Researcher: A leucine sits amid the helical surface of our target, the replication initiator DnaA from Algicella marina, with a minibinder folded around its side chain.

The target sequence is: MPEQLVFDLGRRVAMGRSDFIASNCNALALLQVEDWRNWPEGKLVLSGPKGAGKTHLAHVFASLTGAEVVAGADLTAGSLPLDAPALVIEDLDQLPPDSAAVAEEQAFHLHNALRQRRAPLLLTGRTPPSRWPLRLPDLASRLMAATVARIEAPDDRLLAAVMRKQFRDRQVNVPEDALDYLVLQIERSFAAAEEMVARLDAAALRDGRDVTKRFAAEFLRKSA

The starting binder is: GELTLEDVLEIMRERVGPLPDNVVEVVREVFEALERYGVEDIRDFMESFTQFVITKARARARQ

Structure prediction before any mutation:
Amino acid sequence: MPEQLVFDLGRRVAMGRSDFIASNCNALALLQVEDWRNWPEGKLVLSGPKGAGKTHLAHVFASLTGAEVVAGADLTAGSLPLDAPALVIEDLDQLPPDSAAVAEEQAFHLHNALRQRRAPLLLTGRTPPSRWPLRLPDLASRLMAATVARIEAPDDRLLAAVMRKQFRDRQVNVPEDALDYLVLQIERSFAAAEEMVARLDAAALRDGRDVTKRFAAEFLRKSA
Amino acid sequence: GELTLEDVLEIMRERVGPLPDNVVEVVREVFEALERYGVEDIRDFMESFTQFVITKARARARQ
Repeated sequence: MPEQLVFDLGRRVAMGRSDFIASNCNALALLQVEDWRNWPEGKLVLSGPKGAGKTHLAHVFASLTGAEVVAGADLTAGSLPLDAPALVIEDLDQLPPDSAAVAEEQAFHLHNALRQRRAPLLLTGRTPPSRWPLRLPDLASRLMAATVARIEAPDDRLLAAVMRKQFRDRQVNVPEDALDYLVLQIERSFAAAEEMVARLDAAALRDGRDVTKRFAAEFLRKSA
Repeated sequence: GELTLEDVLEIMRERVGPLPDNVVEVVREVFEALERYGVEDIRDFMESFTQFVITKARARARQ
């Protein structure tokens, strides 16, 4: 597996399989991704709200298959990864209007090339493919037939676990009551959890204090 | 509360009829994997679970 397919963010933000915390909101999707050899027609659509962990699962897939990961918006540029052993196309439901027609044609070409080689294709979006604003009928029909793996927004238990891991990766000791408090204060997304961890880590370092429930409450009160 | 493996098998039999032994084995494998991940109740995604298991069992049988 090429290291370029796993984000080189050091141990603060890692996206390997061992860093993925499975729970009720994502466990079946994880199993579906791991079962890529059996995908009907060699493709899977990963559907879920912003911040639910779609990009992390895409990188798990890339680590398993050697997949290249590309944004749908970038399919209007340069050479296409026609020879990739597997491919992820992210956010195909969020193409810029100015380039959507070209990006859809390129996605259709990639779909056909991968299918001919029996290479797996993972696509991501916020909704099921039937709701994607695709204008190219041939692409839309192929994607509407795809198996959909659904991810939901993380629950409180998962958010606490993710924040605990992120604090630990930064070598910051945080008691459980502080984590429980923080879960109640944030939007239910991994992005919100990551931002809160980064902000509290920085504030605690600046003030020379431990991240306790009291410190977190004081921090949030000042930020209101 | 929680669905047992036998509860899941019974729900699947109601939906798709008798289950061959190879399908039952895949149900067990996937149920146990979800259980190891801390999934306590699959009611909310039973349809996706069933589709996944049947697809996986069919693929395995073609090997």

How do they fit together?

Modeller: That leucine is the target's Leu31. The binder's second and third helices lie against it and nearby Ala27 and Leu28, while the loop between them reaches the target's Asn24. All structures and binding effects here are computed, and none has been checked by experiment.

Researcher: With the starting binder as the template, what does Y37E do?

Modeller: It ranks far lower. Tyr37, on the binder's second helix, hydrogen-bonds to the target's Arg17 and rests against Ala22, Ala27, Leu30 and Leu31. With glutamate, no reliable complex emerges. An acid might pair with Arg17, but probably cannot replace the ring on that nonpolar surface.

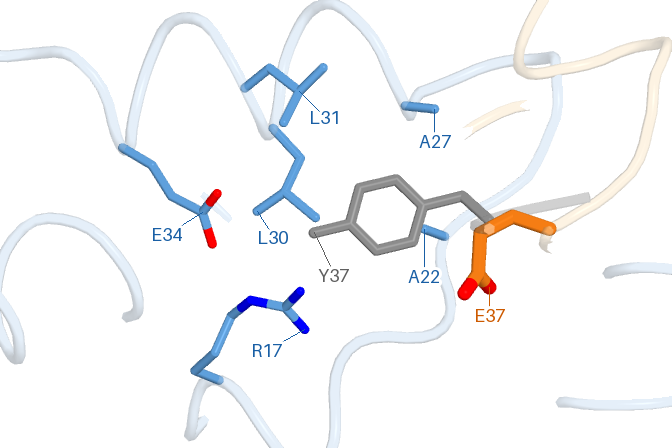
Y37E overlaid on the template's pose near the target's Arg17, Leu30 and Leu31, with the old side chain gray, the new one orange and target residues blue. Only one of the repeated predictions is pictured each time, with dashes for its possible hydrogen bonds; only those that persist from model to model count as bonds in the text.

Researcher: And Y37P?

Modeller: Computed binding goes down. Pro37 gives up the tyrosine's contacts and meets the target's Asn24 instead. The binder shifts, bringing its Leu34 against the target's Leu28 and its Asp44 against Arg150, apparently without making up the loss. Proline may also strain the helix.

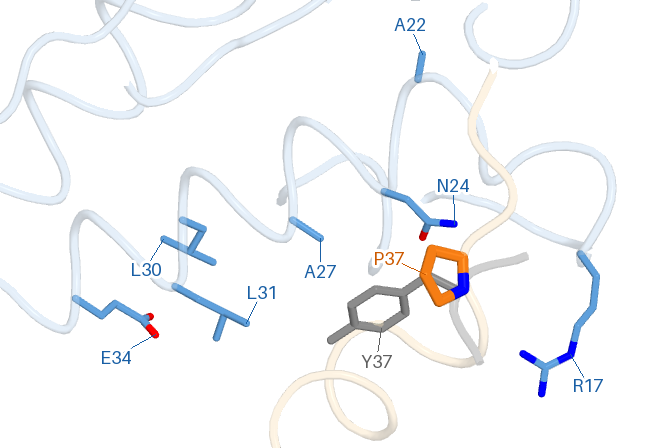
Y37P with the target's Arg17, Asn24, Ala27 and Leu31.

Researcher: What about T55I, on the third helix?

Modeller: That design ranks higher and becomes the template. Thr55 lies against Pro40 in a target loop, and so does Ile55. With the partner unchanged, the likely explanation is chemical: replacing a hydroxyl with hydrocarbon suits proline's nonpolar ring.

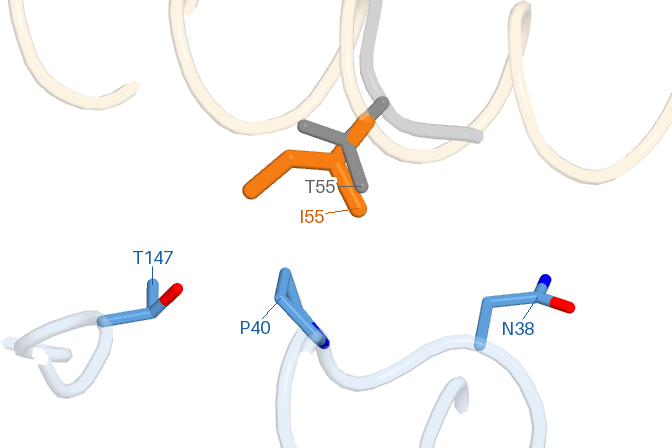
T55I with the target's Asn38, Pro40 and Thr147.

Researcher: How does V30A fare?

Modeller: It is expected to be a weaker binder. Valine and alanine at this second-helix position both just graze the target's Leu31, and the binder's Tyr37 even gains a hydrogen bond to the target's Glu34. The contacts don't explain the drop; valine may help support the binder's own fold.

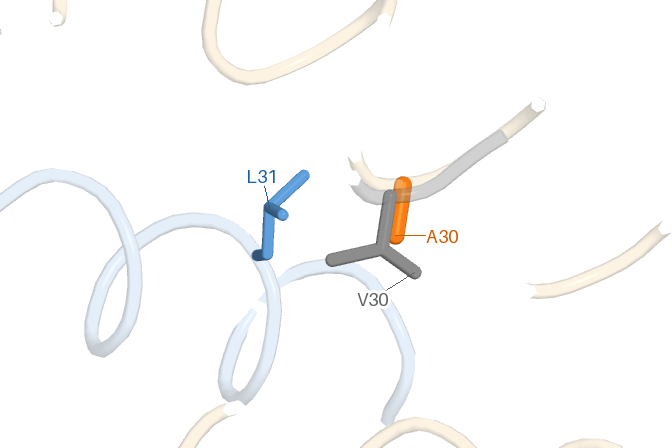
V30A beside the target's Leu31.

Researcher: What happens with V39P, in the loop?

Modeller: Computed binding falls sharply. Val39 leans on the target's Asn24, whereas the proline version cannot be placed with confidence. Proline restricts the backbone and lacks an amide hydrogen, so it may distort the turn between the binder's helices.

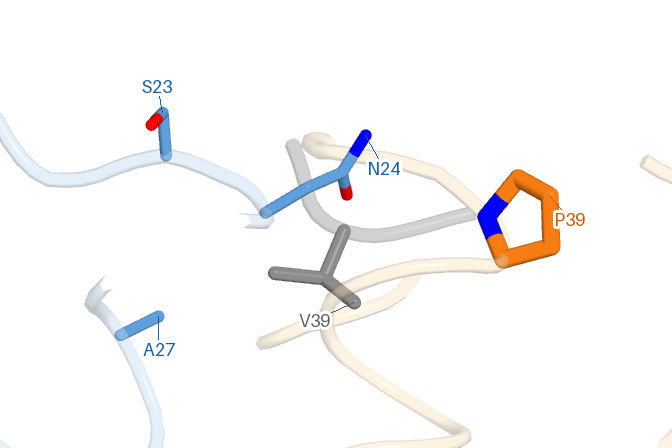
V39P overlaid on the template's pose near the target's Ser23, Asn24 and Ala27.

Researcher: And L34F, on the second helix?

Modeller: It ranks lower than the template. Phe34 keeps the leucine's partners on the target, Ala27, Leu28 and Leu31, and the binder's Val39 gains Ser23. But the binder's Ala33 loses Leu31, and its Tyr37 loses both Ala27 and Leu31. The bulkier ring seems to prop its neighbours off the surface.

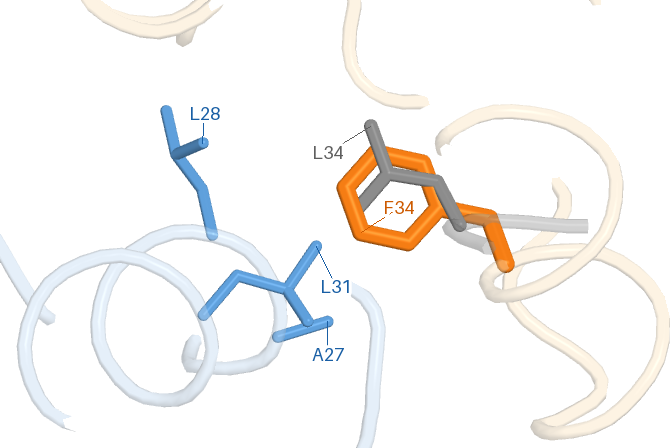
L34F with the target's Ala27, Leu28 and Leu31.

Researcher: What does K56Q do?

Modeller: The expected result is a much weaker binder. Lys56, on the third helix, forms a salt bridge with the target's Asp35; with glutamine there is no dependable binding arrangement. Glutamine can hydrogen-bond but is neutral, which suggests that the positive charge matters.

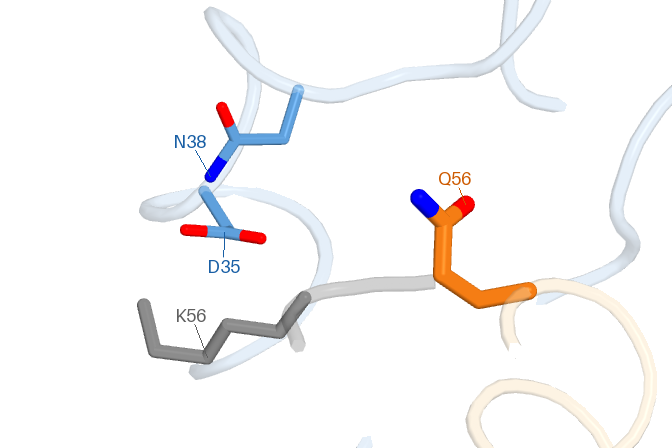
K56Q overlaid on the template's pose near the target's Asp35 and Asn38.

Researcher: How about F52W?

Modeller: Computed binding goes down. Phe52, on the third helix, spans the target's Leu28, Leu31, Gln32 and Asp35. Trp52 keeps Gln32 and Asp35 but trades the leucines for Thr147. The binder's Phe45 gains Asn24, its Ile55 gains Thr147, and its Tyr37 switches hydrogen-bond partner from Arg17 to Glu34. The larger ring probably fits poorly against the leucines.

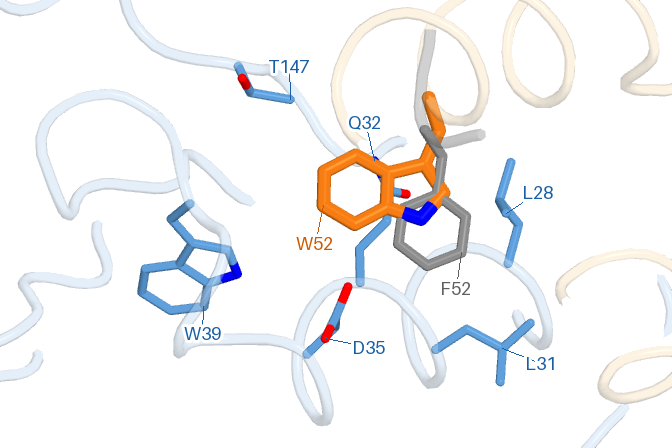
F52W with the target's Leu28, Leu31, Gln32, Asp35 and Thr147.

Researcher: And F49A, a turn earlier on that helix?

Modeller: This one ranks far lower. Phe49 only brushes the target's Leu28, as does Ala49, so direct contacts leave the result unexplained. The ring may brace the binder's helices, and removing it could leave a cavity.

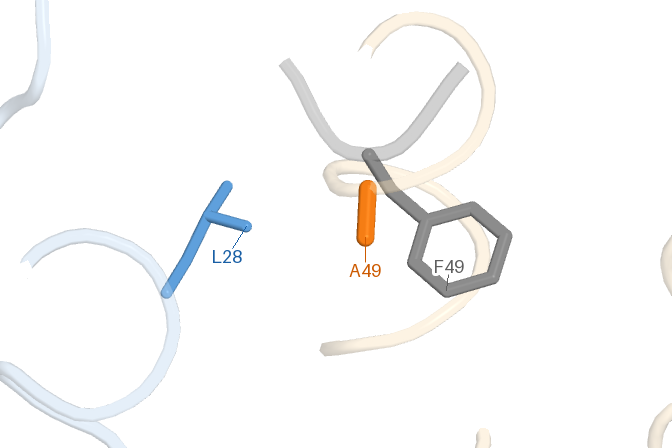
F49A beside the target's Leu28.

Researcher: What comes of F52I?

Modeller: A large drop in computed binding. Ile52 retains the target's Leu28 and Gln32 but misses Leu31 and Asp35. The binder's Ala33 also loses Leu31, its Tyr37 again exchanges Arg17 for Glu34, and its Phe45 gains Asn24. Being hydrophobic is apparently not enough without phenylalanine's reach and flat shape.

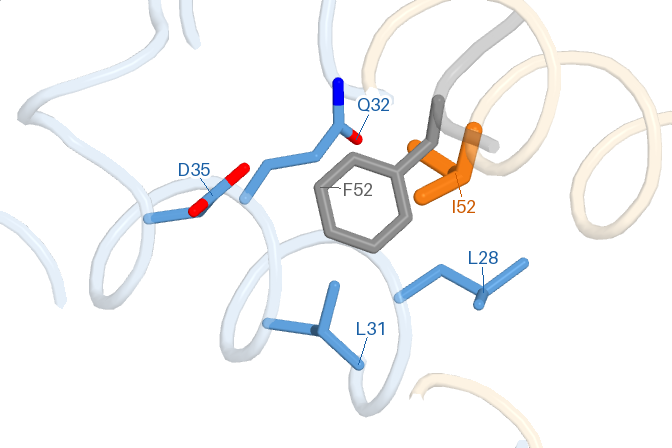
F52I with the target's Leu28, Leu31, Gln32 and Asp35.

Researcher: Where does L34Y land?

Modeller: It ranks far below the template. Leu34 nestles against the target's Ala27, Leu28 and Leu31, while the tyrosine design finds no convincing fit. Phenylalanine already seemed too bulky, and tyrosine adds a hydroxyl that may be buried without a partner.

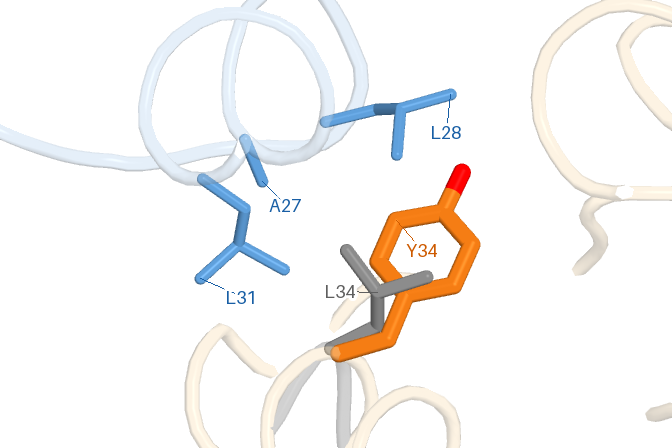
L34Y overlaid on the template's pose near the target's Ala27, Leu28 and Leu31.

Researcher: And K56A?

Modeller: Computed binding goes down steeply. Alanine cannot form the salt bridge to the target's Asp35, and the binder's placement becomes uncertain. Long or short, both neutral replacements do badly, strengthening the inference that this position needs its charge.

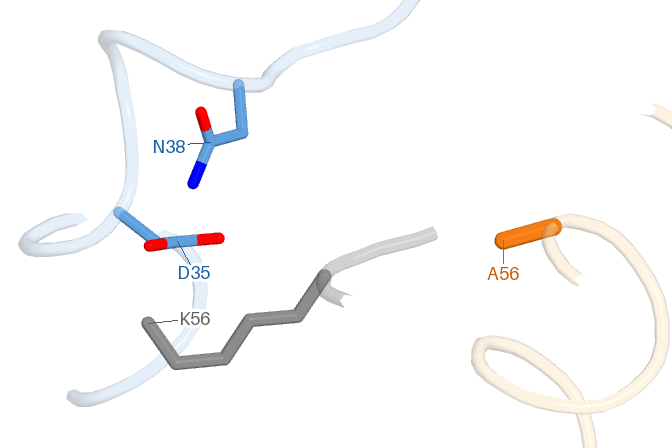
K56A overlaid on the template's pose near the target's Asp35 and Asn38.

Researcher: What about L34R?

Modeller: It is expected to be a far weaker binder, and no trustworthy complex is predicted. Arginine would put a charge where leucine meets the target's nonpolar Ala27, Leu28 and Leu31. Like the aromatic swaps, it suggests that this spot prefers a compact hydrocarbon side chain.

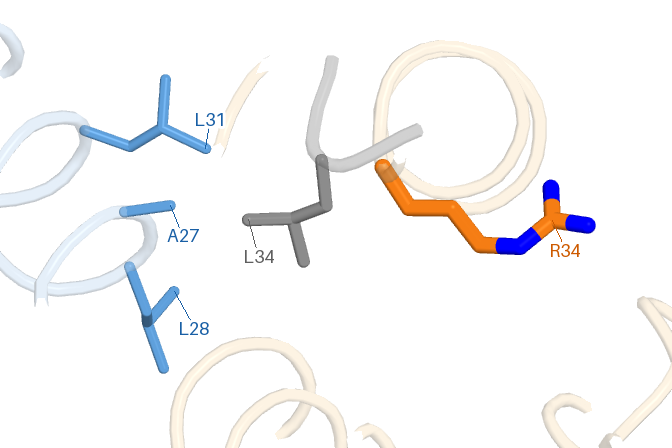
L34R overlaid on the template's pose near the target's Ala27, Leu28 and Leu31.

Researcher: How does F52Q compare?

Modeller: It ranks much lower. The ring that covered the target's Leu28 and Leu31 is gone, and the binder has no well-defined position. Glutamine might suit Gln32 and Asp35, but its amide is probably a poor cover for leucines.

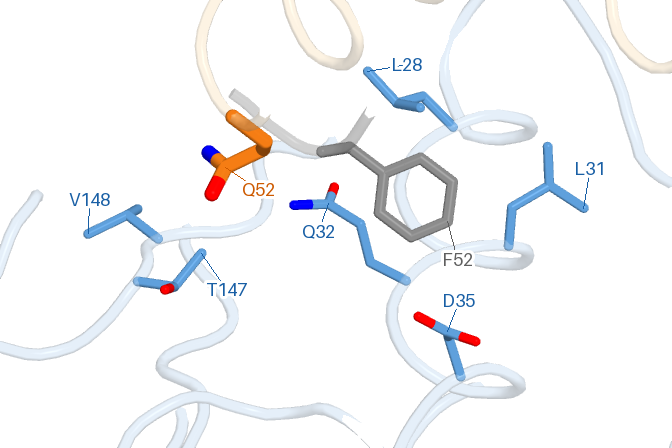
F52Q overlaid on the template's pose near the target's Leu28, Leu31, Gln32 and Asp35.

Researcher: And S48Q, on the third helix?

Modeller: Computed binding goes up, and this design, which also carries T55I, becomes the template. Ser48 hardly reaches the target's Leu28. Gln48 lies along Leu28, Gln32, Ala149 and Arg150, hydrogen-bonding to Gln32 and to the backbone of Arg150. Its length and amide appear to let it bridge a target helix and strand.

The binder's loop adjusts too. Its Val39 gains Ser23, its Asp44 gains a backbone hydrogen bond with Arg150, and its Phe45 moves from Leu28 to Cys25.

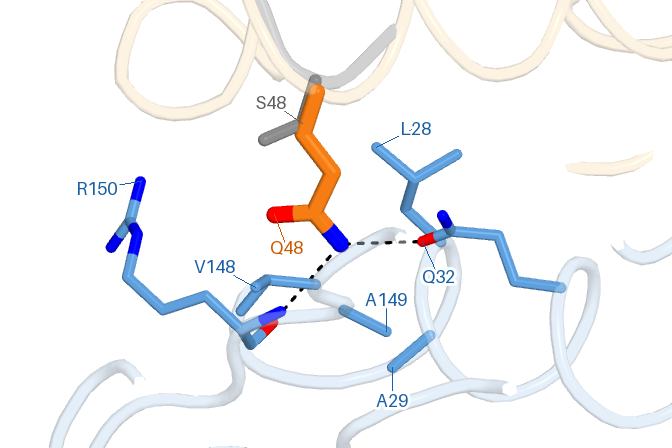
S48Q with the target's Leu28, Gln32, Ala149 and Arg150.

Researcher: What does Y37R do to that template?

Modeller: The design ranks lower. Arg37 keeps the target's Ala27 and Leu30 and forms a salt bridge with Glu34. However, it loses Ala22 and Leu31, and the hydrogen bond to Arg17 gives way to like charges close together, which may offset the bridge.

In the binder's loop, Val39 loses Ser23, Glu40 loses a backbone hydrogen bond with Asn24, and Phe45 leaves Arg150 for Asn24 and Leu28.

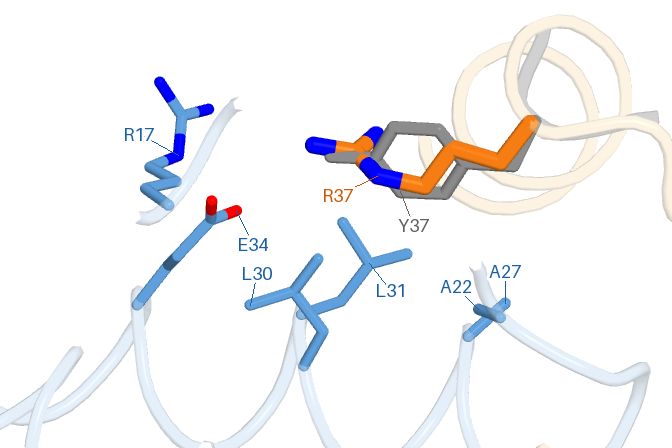
Y37R with the target's Arg17, Ala27, Leu30 and Glu34.

Researcher: And Q48L?

Modeller: Computed binding drops a long way, with no credible bound arrangement. Leucine offers comparable bulk but cannot make glutamine's hydrogen bonds to the target's Gln32 and Arg150 backbone. That suggests the benefit of Gln48 depends on its amide, beyond simply filling space.

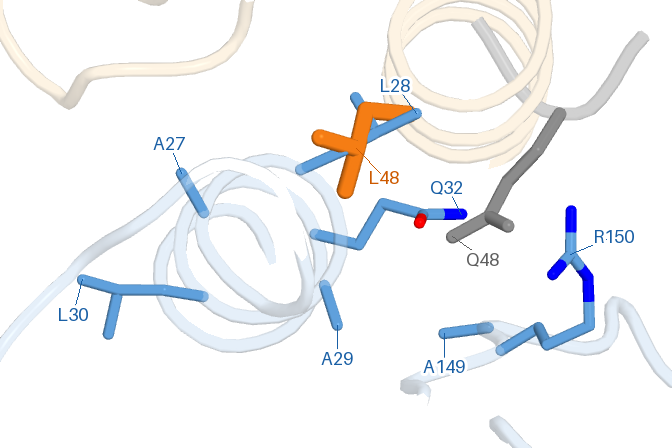
Q48L overlaid on the template's pose near the target's Leu28, Gln32, Ala149 and Arg150.

Researcher: Which design is best overall?

Modeller: The one with S48Q+T55I, which ranks far higher than the start and has a confidently predicted interface.

Its sequence is: GELTLEDVLEIMRERVGPLPDNVVEVVREVFEALERYGVEDIRDFMEQFTQFVIIKARARARQ

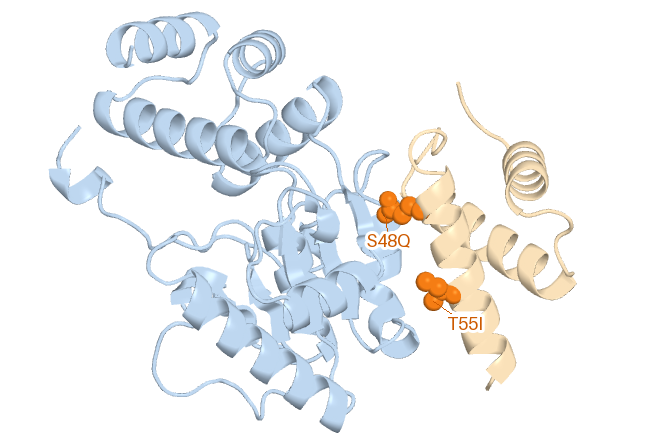
The final complex, with the target pale blue, the binder pale orange and the changed side chains, Gln48 and Ile55, as orange spheres.

Researcher: So what does this target want from a binder?

Modeller: The predictions favor a closely fitted nonpolar centre over the target's Ala27, Leu28 and Leu31. The binder supplies it with leucine at 34, phenylalanine at 52 and tyrosine at 37, which also hydrogen-bonds to the target's Arg17.

Around that centre, they favor matched partners: the binder's Lys56 for the charge of Asp35, its Gln48 for hydrogen bonds with Gln32 and the Arg150 backbone, and its nonpolar Ile55 for Pro40. The binder's Val30 and Phe49 are worth keeping despite their light contact with the target.

On the binder, the predictions argue against aromatic bulk or arginine at 34, a larger ring, a shorter branched chain or an amide at 52, and charge at 37. They also disfavor proline at 37 or 39, a neutral residue at 56, and exchanging the amide at 48 for plain hydrocarbon.